User: The target is a STAS/SEC14 domain-containing protein from Hymenobacter.
Target sequence: MPPSLYFENPAGRLLADAQGFVRLEWLPGSGDGAAVRAVFEQALVLLTSTGWLRMLINQQHLTPFTPEIVQWLLTDWFPRATGPGYYRWGAILSADNVFARLATTDMVGQARAQHQMLYQYFEEEPAAINWLLSQY
Starting binder sequence: NESEEEAEIRKQALGFIISELKLFKKILKALKKSKKKSKTRDFYIRALERQIKILEELKKEVKALIAAQ

In silico complex, binder last:
């Protein structure tokens, strides 16, 4: 059963995986702030409509987020997306770009402290999926 | 009588932590020497300082686990 395409724009795509998680795949290229925010907003819509608690996030081709996007995520998106009964676990395929990896690792550490999100980084997808499905 | 596999995993984790610390400290030094100041530069300096602190603490914890073997 292949994952079902839910949304795509120049920044990324979202797929519904029948195993019970959302796939967020960042695409290479310039990060238009509006396109990036749209991916996150649609991820929230999909998580909410499915009731799923898990995302597999492919950051391998991610270009660094701007500081403004990171601030928006921490102050607006994460508070709306998380909490008891909401999105809780993210498995991340690590970014090749060191600044993208640094910015997102730092951001998710702050999100864990403030919003009870649990993130784990992986080099390979099978390990990421195994971890993600073992979380309760 | 801890398994050899567990001991090897801890040794590999320590090696990874040390490599990441070396990389992050190198980048931090380069950014601090940069003549071009910006909000983006300052953002990454702060992120590096936080991550280095976390990795230093993690290094201490892994070393303690290895020493307890």
């Amino acid at each position: 059963m292949p994952p079902s395409l839910y949304f795509e724009n120049p920044a990324g795509r979202l797929l519904a995986d029948a195993q019970g998680f959302v796939r967020l795949e960042w695409l290479p290229g310039s990060g238009d702030g509006a396109a990036v925010r749209a991916v996150f907003e649609q991820a929230l819509v999909l998580l909410t409509s499915t009731g799923w608690l898990r995302m597999l996030i492919n950051q391998q081709h991610l270009t660094p987020f701007t500081p403004e996007i990171v601030q928006w995520l921490l102050t607006d998106w994460f508070p709306r997306a998380t909490g008891p009964g909401y999105y809780r676990w993210g498995a991340i395929l690590s970014a090749d770009n060191v600044f993208a990896r640094l910015a997102t690792t730092d951001m998710v550490g702050q999100a864990r402290a403030q919003h009870q999100m649990l993130y784990q980084y992986f080099e390979e997808e099978p390990a990421a999926i195994n971890w993600l499905l073992s979380q309760y | 009588n801890e398994s050899e596999e567990e001991a090897e995993i801890r040794k590999q984790a320590l090696g990874f932590i040390i490599s990441e610390l070396k990389l992050f400290k190198k980048i931090l030094k380069a950014l601090k020497k940069s003549k071009k100041k910006s909000k983006t530069r300052d953002f990454y300096i702060r992120a590096l300082e936080r991550q280095i602190k976390i990795l230093e603490e993690l290094k201490k914890e892994v070393k303690a686990l290895i020493a307890a073997q």
Everything said here about binding, structures and outcomes alike, is computed rather than measured.
The first mutant combines Leu23Thr and Phe43Trp. In the parent sequence, the binder's Leu23, on helix 1, only grazes the target's Val98 and Arg101, while its Phe43, on helix 2, sits against the target's Pro67, Val70 and Ala103. Is there any predicted binding penalty from this pair?

Advisor: Yes, a penalty. The mutant is predicted to bind worse, so the parent sequence stays. The model can't place it with confidence, so its contacts are unreadable. Threonine is smaller and more polar than leucine, which may cost helix 1 some greasy contact, but the pair doesn't separate the two effects.

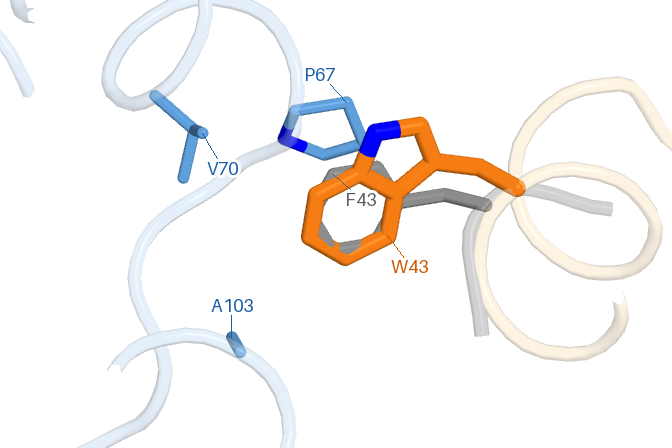
Phe43Trp beside the target's Pro67, Val70 and Ala103, with the old side chain in gray, the new one in orange and the target's residues in blue. Throughout, dashed lines are the polar contacts of just the one model drawn; only those that persist from model to model count as bonds in the text.

User: Next, Thr40Leu with Gln51Arg, both on helix 2. Thr40 lightly meets the target's Pro67. Gln51 lies against the target's Leu102 and Asp106 and hydrogen-bonds to Asp106. Should I prioritize this mutant when choosing which binders to make?

Advisor: No, deprioritize it; predicted binding falls, and the parent sequence is kept. No reliable pose comes out. The chemistry gives no obvious culprit, since leucine should suit a proline and arginine should suit an aspartate.

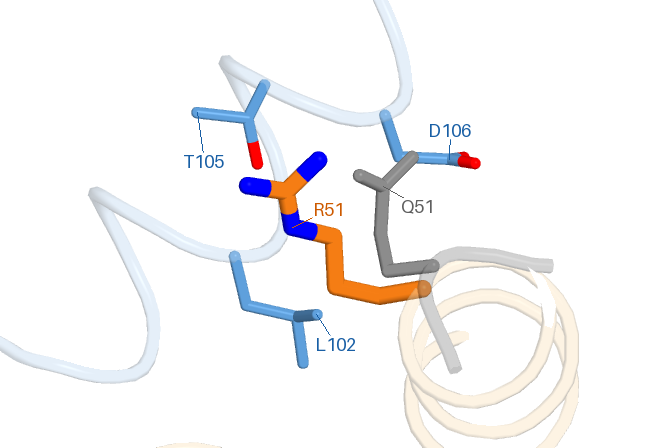
Gln51Arg beside the target's Leu102, Thr105 and Asp106.

User: Does pairing Phe24Ala with Tyr44Glu leave predicted binding intact? Phe24, on helix 1, rests on the target's Leu102; Tyr44, on helix 2, covers the target's Phe99 and Ala103.

Advisor: No, it impairs it badly. The computed ranking drops a long way, the model loses its confident placement, and the parent sequence stands. Both substitutions remove an aromatic ring from a nonpolar surface, and one adds a negative charge, which probably explains the loss, though not how it divides.

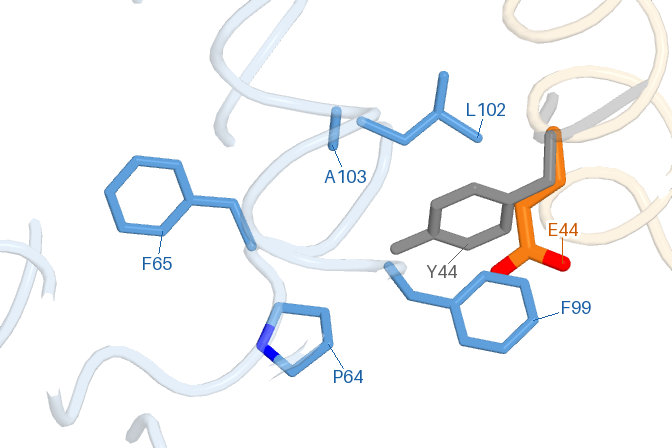
Tyr44Glu, laid onto the earlier design's pose, near the target's Pro64, Phe65, Phe99, Leu102 and Ala103.

User: What about Tyr44Lys with Leu48Val? Tyr44 has the contacts just described, and Leu48, also on helix 2, sits on the target's Leu102. Any predicted penalty?

Advisor: Yes, and a large one. The parent sequence is retained, and the mutant's contacts can't be read with confidence. Lysine, like glutamate, puts a charge where tyrosine had offered a ring to the target's Phe99, a likely cause. Valine's share is unknown.

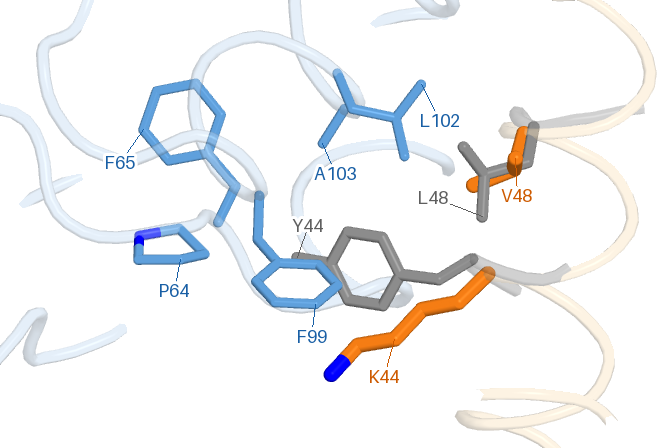
Tyr44Lys and Leu48Val, laid onto the earlier design's pose, near the target's Pro64, Phe65, Phe99, Leu102 and Ala103.

User: Should I prioritize Glu20Lys with Leu31Gln? Both are on helix 1. Glu20 has no steady target contact, and Leu31 makes only a faint one with the target's Phe99.

Advisor: No, the prediction is far worse binding, so the parent sequence remains. There is no trustworthy pose. Two marginal contacts don't account for so large a drop. One possibility is that Lys20 is repelled by the target's Arg101, which has the same charge.

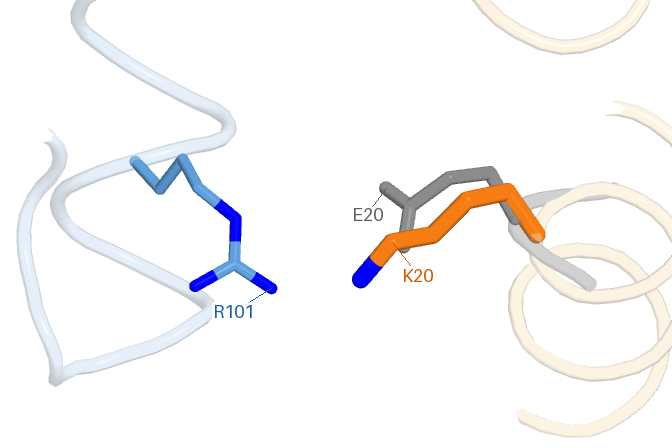
Glu20Lys, laid onto the earlier design's pose, near the target's Arg101.

User: Does Glu20Asp with Phe43Met leave predicted binding intact? Glu20 still lacks a steady partner, and Phe43 still sits against the target's Pro67, Val70 and Ala103.

Advisor: No, it impairs it, and the parent sequence stays in place. The mutant isn't confidently placed. Aspartate keeps the negative charge, whereas methionine gives up the ring at position 43, so the second change is the more natural suspect, though unproven.

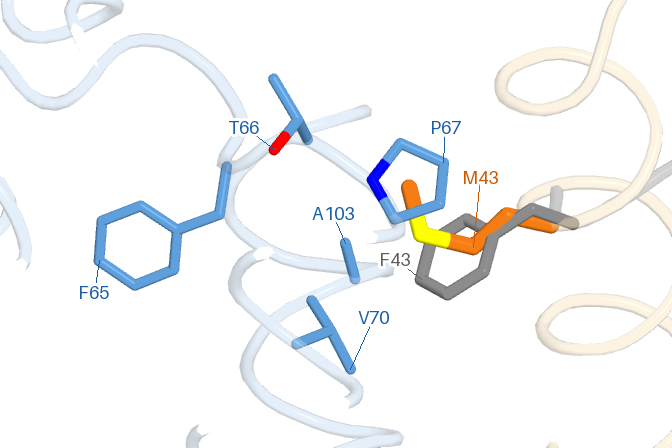
Phe43Met beside the target's Phe65, Thr66, Pro67, Val70 and Ala103.

User: Now Thr40Leu with Phe43Trp. Thr40 lightly meets the target's Pro67, and Phe43 touches the target's Pro67, Val70 and Ala103. Any predicted penalty?

Advisor: None; it's a bonus. The mutant is predicted to bind better and becomes the new parent sequence. Leu40 now sits firmly on the target's Pro67, and Trp43 keeps all three of phenylalanine's contacts. Elsewhere, Glu20 gains a salt bridge with the target's Arg101 and Leu23 rests on Val98, while Tyr44 lets go of Ala103. Added nonpolar surface around Pro67 is the likely gain. Each substitution lost in other company, so the pairing may matter.

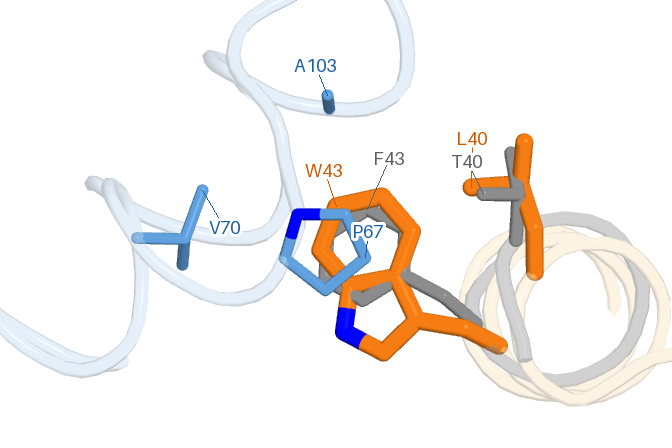
Thr40Leu and Phe43Trp beside the target's Pro67, Val70 and Ala103.

User: On that parent sequence, should I prioritize Tyr44Thr with Ala47Met? Tyr44 lies on the target's Phe99, and Ala47, also on helix 2, on the target's Leu102 and Asp106.

Advisor: No, deprioritize it; predicted binding falls, and the parent sequence is unchanged. This time the contacts are readable: Thr44 still reaches the target's Phe99, and Met47 adds Ala103, but Trp43 loses Ala103. The smaller, ringless threonine may cover Phe99 less well.

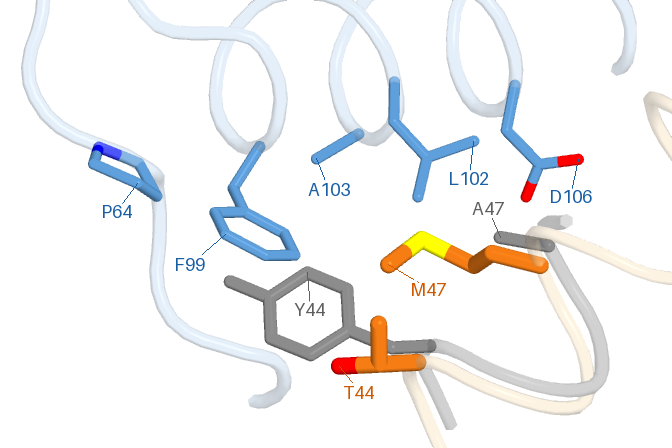
Tyr44Thr and Ala47Met near the target's Pro64, Phe99, Leu102, Ala103 and Asp106.

User: Does Ile27Leu with Leu48Ala leave predicted binding intact? Ile27, on helix 1, touches the target's Val98 and Phe99; Leu48 touches the target's Leu102.

Advisor: Yes, and it improves it. This mutant is the new parent sequence. Leu27 keeps its two contacts and adds the target's Leu102, Ala48 still meets Leu102 despite its small size, and Gln51 picks up Thr105. The wider nonpolar contact from Leu27 may be what helps, but the two substitutions aren't separated.

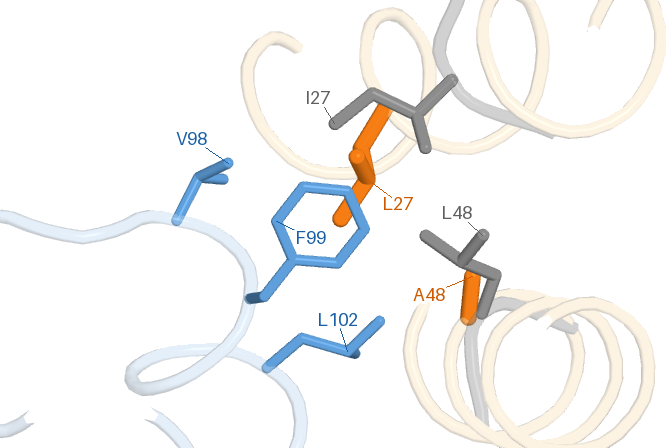
Ile27Leu and Leu48Ala beside the target's Val98, Phe99 and Leu102.

User: Next is Phe24Leu with Trp43Phe. Phe24 sits on the target's Leu102, and Trp43 on the target's Pro67, Val70 and Ala103. Any predicted penalty?

Advisor: Yes, a heavy one, so the parent sequence is kept. No confident placement survives. Both changes shrink aromatic surface against nonpolar target residues, a plausible cause that can't be pinned on either.

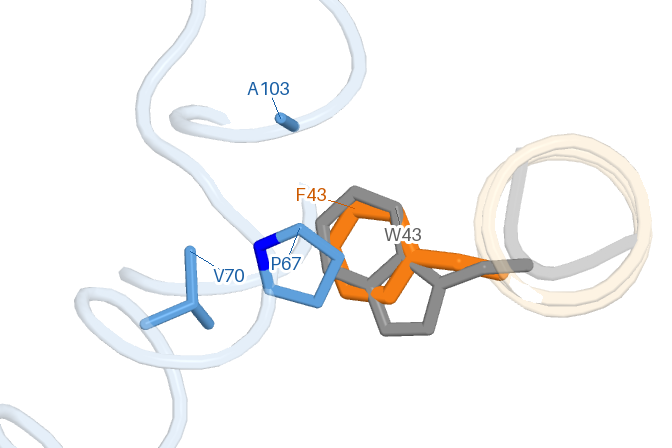
Trp43Phe beside the target's Pro67, Val70 and Ala103.

User: Should I prioritize Tyr44Pro with Gln51Val? Tyr44 lies on the target's Phe99. Gln51 touches the target's Leu102, Thr105 and Asp106, with a hydrogen bond to Asp106.

Advisor: No; predicted binding falls sharply, and the parent sequence holds. The pose is unreliable. Proline disrupts helices, and position 44 is within one, so the damage may reach beyond a single contact. Valine also can't make glutamine's side-chain hydrogen bond.

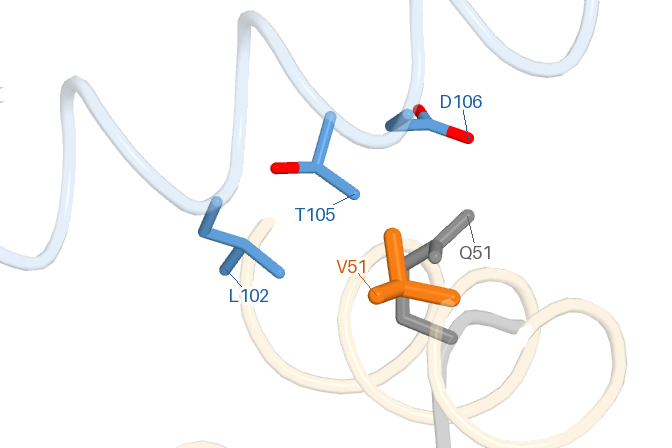
Gln51Val beside the target's Leu102, Thr105 and Asp106.

User: Does Leu31Phe with Tyr44Asn leave predicted binding intact? Leu31 just brushes the target's Phe99, which Tyr44 covers more fully.

Advisor: No, it is predicted to impair binding severely. The parent sequence goes on unchanged, and the mutant has no dependable pose. Asparagine is smaller, polar and ringless, a poor match for the target's Phe99. Whether Phe31 adds to the harm is unclear.

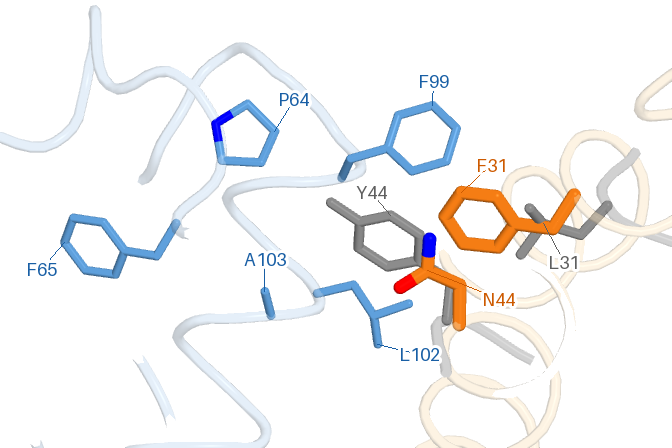
Leu31Phe and Tyr44Asn, laid onto the earlier design's pose, near the target's Pro64, Phe65, Phe99, Leu102 and Ala103.

User: Then Phe24Glu with Leu40Ile. Phe24 rests on the target's Leu102, Leu40 on the target's Pro67. Any predicted penalty?

Advisor: Yes, a large one, and the parent sequence stays. The model has no confidence in where the mutant sits. Glutamate places a charge against the nonpolar Leu102, the likelier problem, since isoleucine is as greasy as leucine.

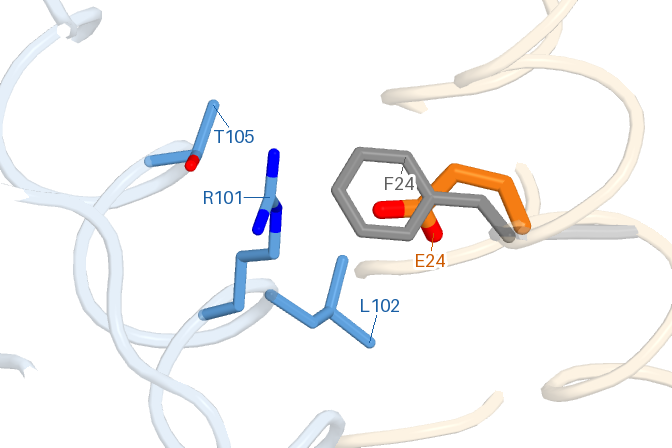
Phe24Glu, laid onto the earlier design's pose, near the target's Arg101, Leu102 and Thr105.

User: Should I prioritize Phe24Leu with Leu27Ile? Phe24 has the same contact, and Leu27 touches the target's Val98, Phe99 and Leu102.

Advisor: No, it is predicted to bind far worse, and the parent sequence survives. Again the contacts can't be read. Leucine stays nonpolar but lacks the ring of Phe24, which may matter here; the effect of Ile27 can't be told apart.

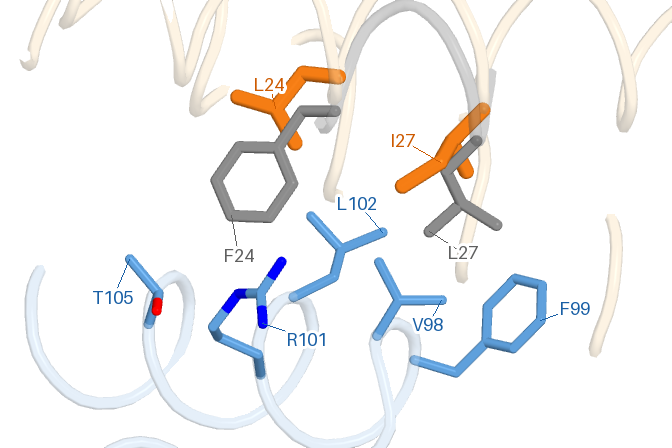
Phe24Leu and Leu27Ile near the target's Val98, Phe99, Arg101, Leu102 and Thr105.

User: Does Tyr44Phe with Ala47Tyr leave predicted binding intact? Tyr44 lies on the target's Phe99, and Ala47 on the target's Leu102 and Asp106.

Advisor: No, the computed loss is large, so the parent sequence is retained. No firm pose emerges. Phe44 keeps the ring and drops only a hydroxyl, whereas Tyr47 is far bulkier than alanine, so crowding at 47 is a reasonable guess.

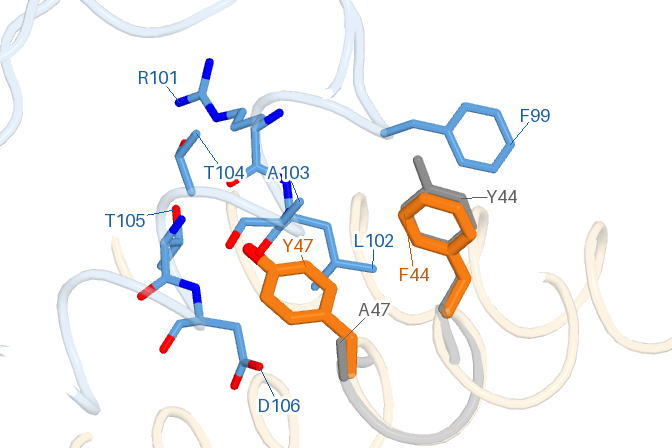
Tyr44Phe and Ala47Tyr, laid onto the earlier design's pose, near the target's Phe99, Arg101, Leu102, Ala103, Thr104, Thr105 and Asp106.

User: Now Arg46Lys with Gln51Arg, both on helix 2. Arg46 has no steady target contact; Gln51 touches the target's Leu102, Thr105 and Asp106 and hydrogen-bonds to Asp106. Any predicted penalty?

Advisor: None; it's a bonus, and this mutant becomes the parent sequence. Lys46 still touches nothing steadily. Arg51 keeps the target's Leu102 and Thr105 but loses its contact and hydrogen bond with Asp106, so the contacts don't explain the gain. Gln51Arg lost earlier, in a different background and beside Thr40Leu.

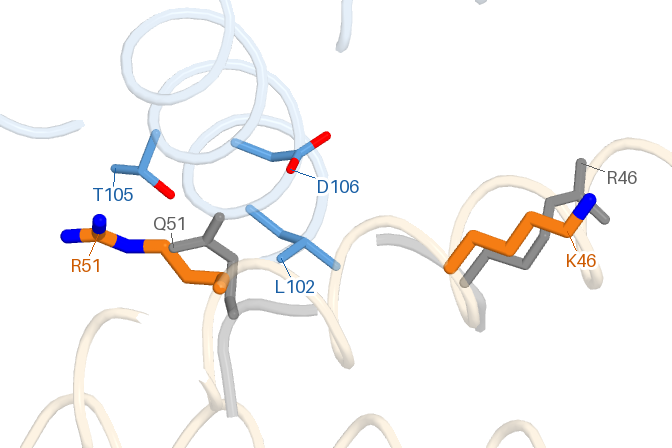
Arg46Lys and Gln51Arg near the target's Leu102, Thr105 and Asp106.

User: Should I prioritize Ile9Glu with Glu20Asn on top of that? Both are on helix 1. Ile9 has no steady target contact, and Glu20 forms a salt bridge with the target's Arg101.

Advisor: Yes, prioritize it; predicted binding rises, and the mutant replaces the parent sequence. Glu9 still has no contact, and Asn20 trades the salt bridge for a hydrogen bond to the target's Arg101. Phe16 now meets Tyr121, and Arg51 regains Asp106 and hydrogen-bonds to the backbone of Thr105, while Leu23 lets go of Val98. The new contacts may outweigh the lost ones, but neither substitution can be credited alone.

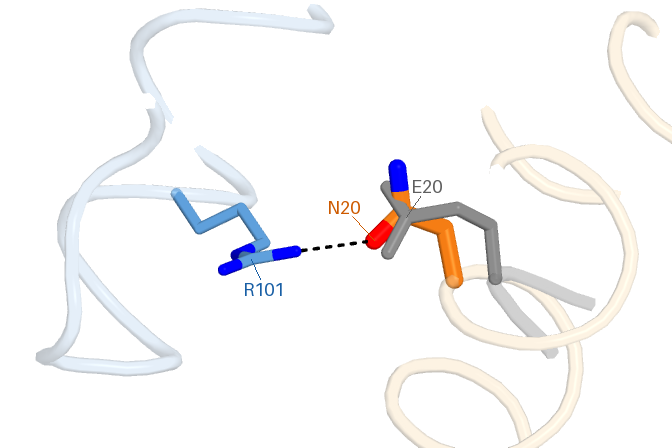
Glu20Asn beside the target's Arg101.

User: Which design ends up best?

Advisor: That last mutant, predicted to bind far better than the starting design and placed with confidence. It carries Ile9Glu, Glu20Asn, Ile27Leu, Thr40Leu, Phe43Trp, Arg46Lys, Leu48Ala and Gln51Arg.
Final binder sequence: NESEEEAEERKQALGFIISNLKLFKKLLKALKKSKKKSKLRDWYIKAAERRIKILEELKKEVKALIAAQ

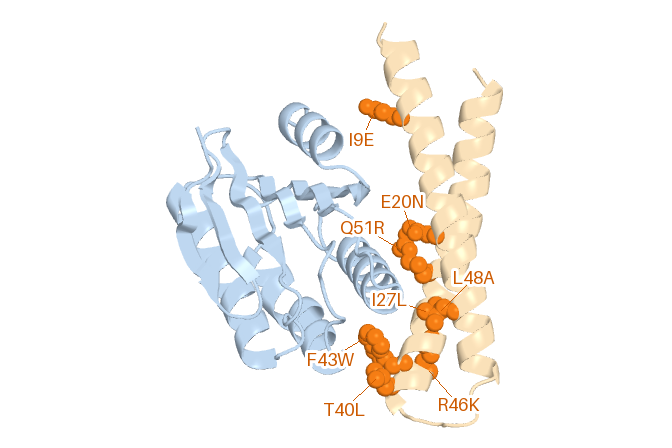
The whole final complex, target in pale blue and binder in pale orange, with the side chains that differ from the start as orange spheres.

User: So what does this target want from a binder?

Advisor: The predictions favor two helices presenting a mostly nonpolar face, with polar groups at its edge. On helix 1, they favor Phe24 against the target's Val98, Arg101 and Leu102, and Leu27 against Val98 and Phe99. Every mutant replacing Phe24, with alanine, leucine or glutamate, fares far worse, though always alongside a second change.

On helix 2, they favor Leu40 and Trp43 together around the target's Pro67, with Trp43 also reaching Val70 and Ala103. Tyr44 belongs on the target's Phe99: charged, small polar and proline replacements all come with losses, and even phenylalanine does, though there the bulky Tyr47 is a suspect. Small alanines suit 47 and 48, facing the target's Leu102; larger residues at 47 appear only in losing mutants.

At the edge, Arg50 forms a salt bridge with the target's Asp106 and was never varied. Arg51 also reaches Asp106, but its value seems to depend on the background. Position 20 favors asparagine near the target's Arg101, and lysine there looks risky.

The things to avoid are charges at 24 or 44, proline within helix 2, and bulk at 47. Because substitutions always came in pairs, these are leanings, not isolated effects.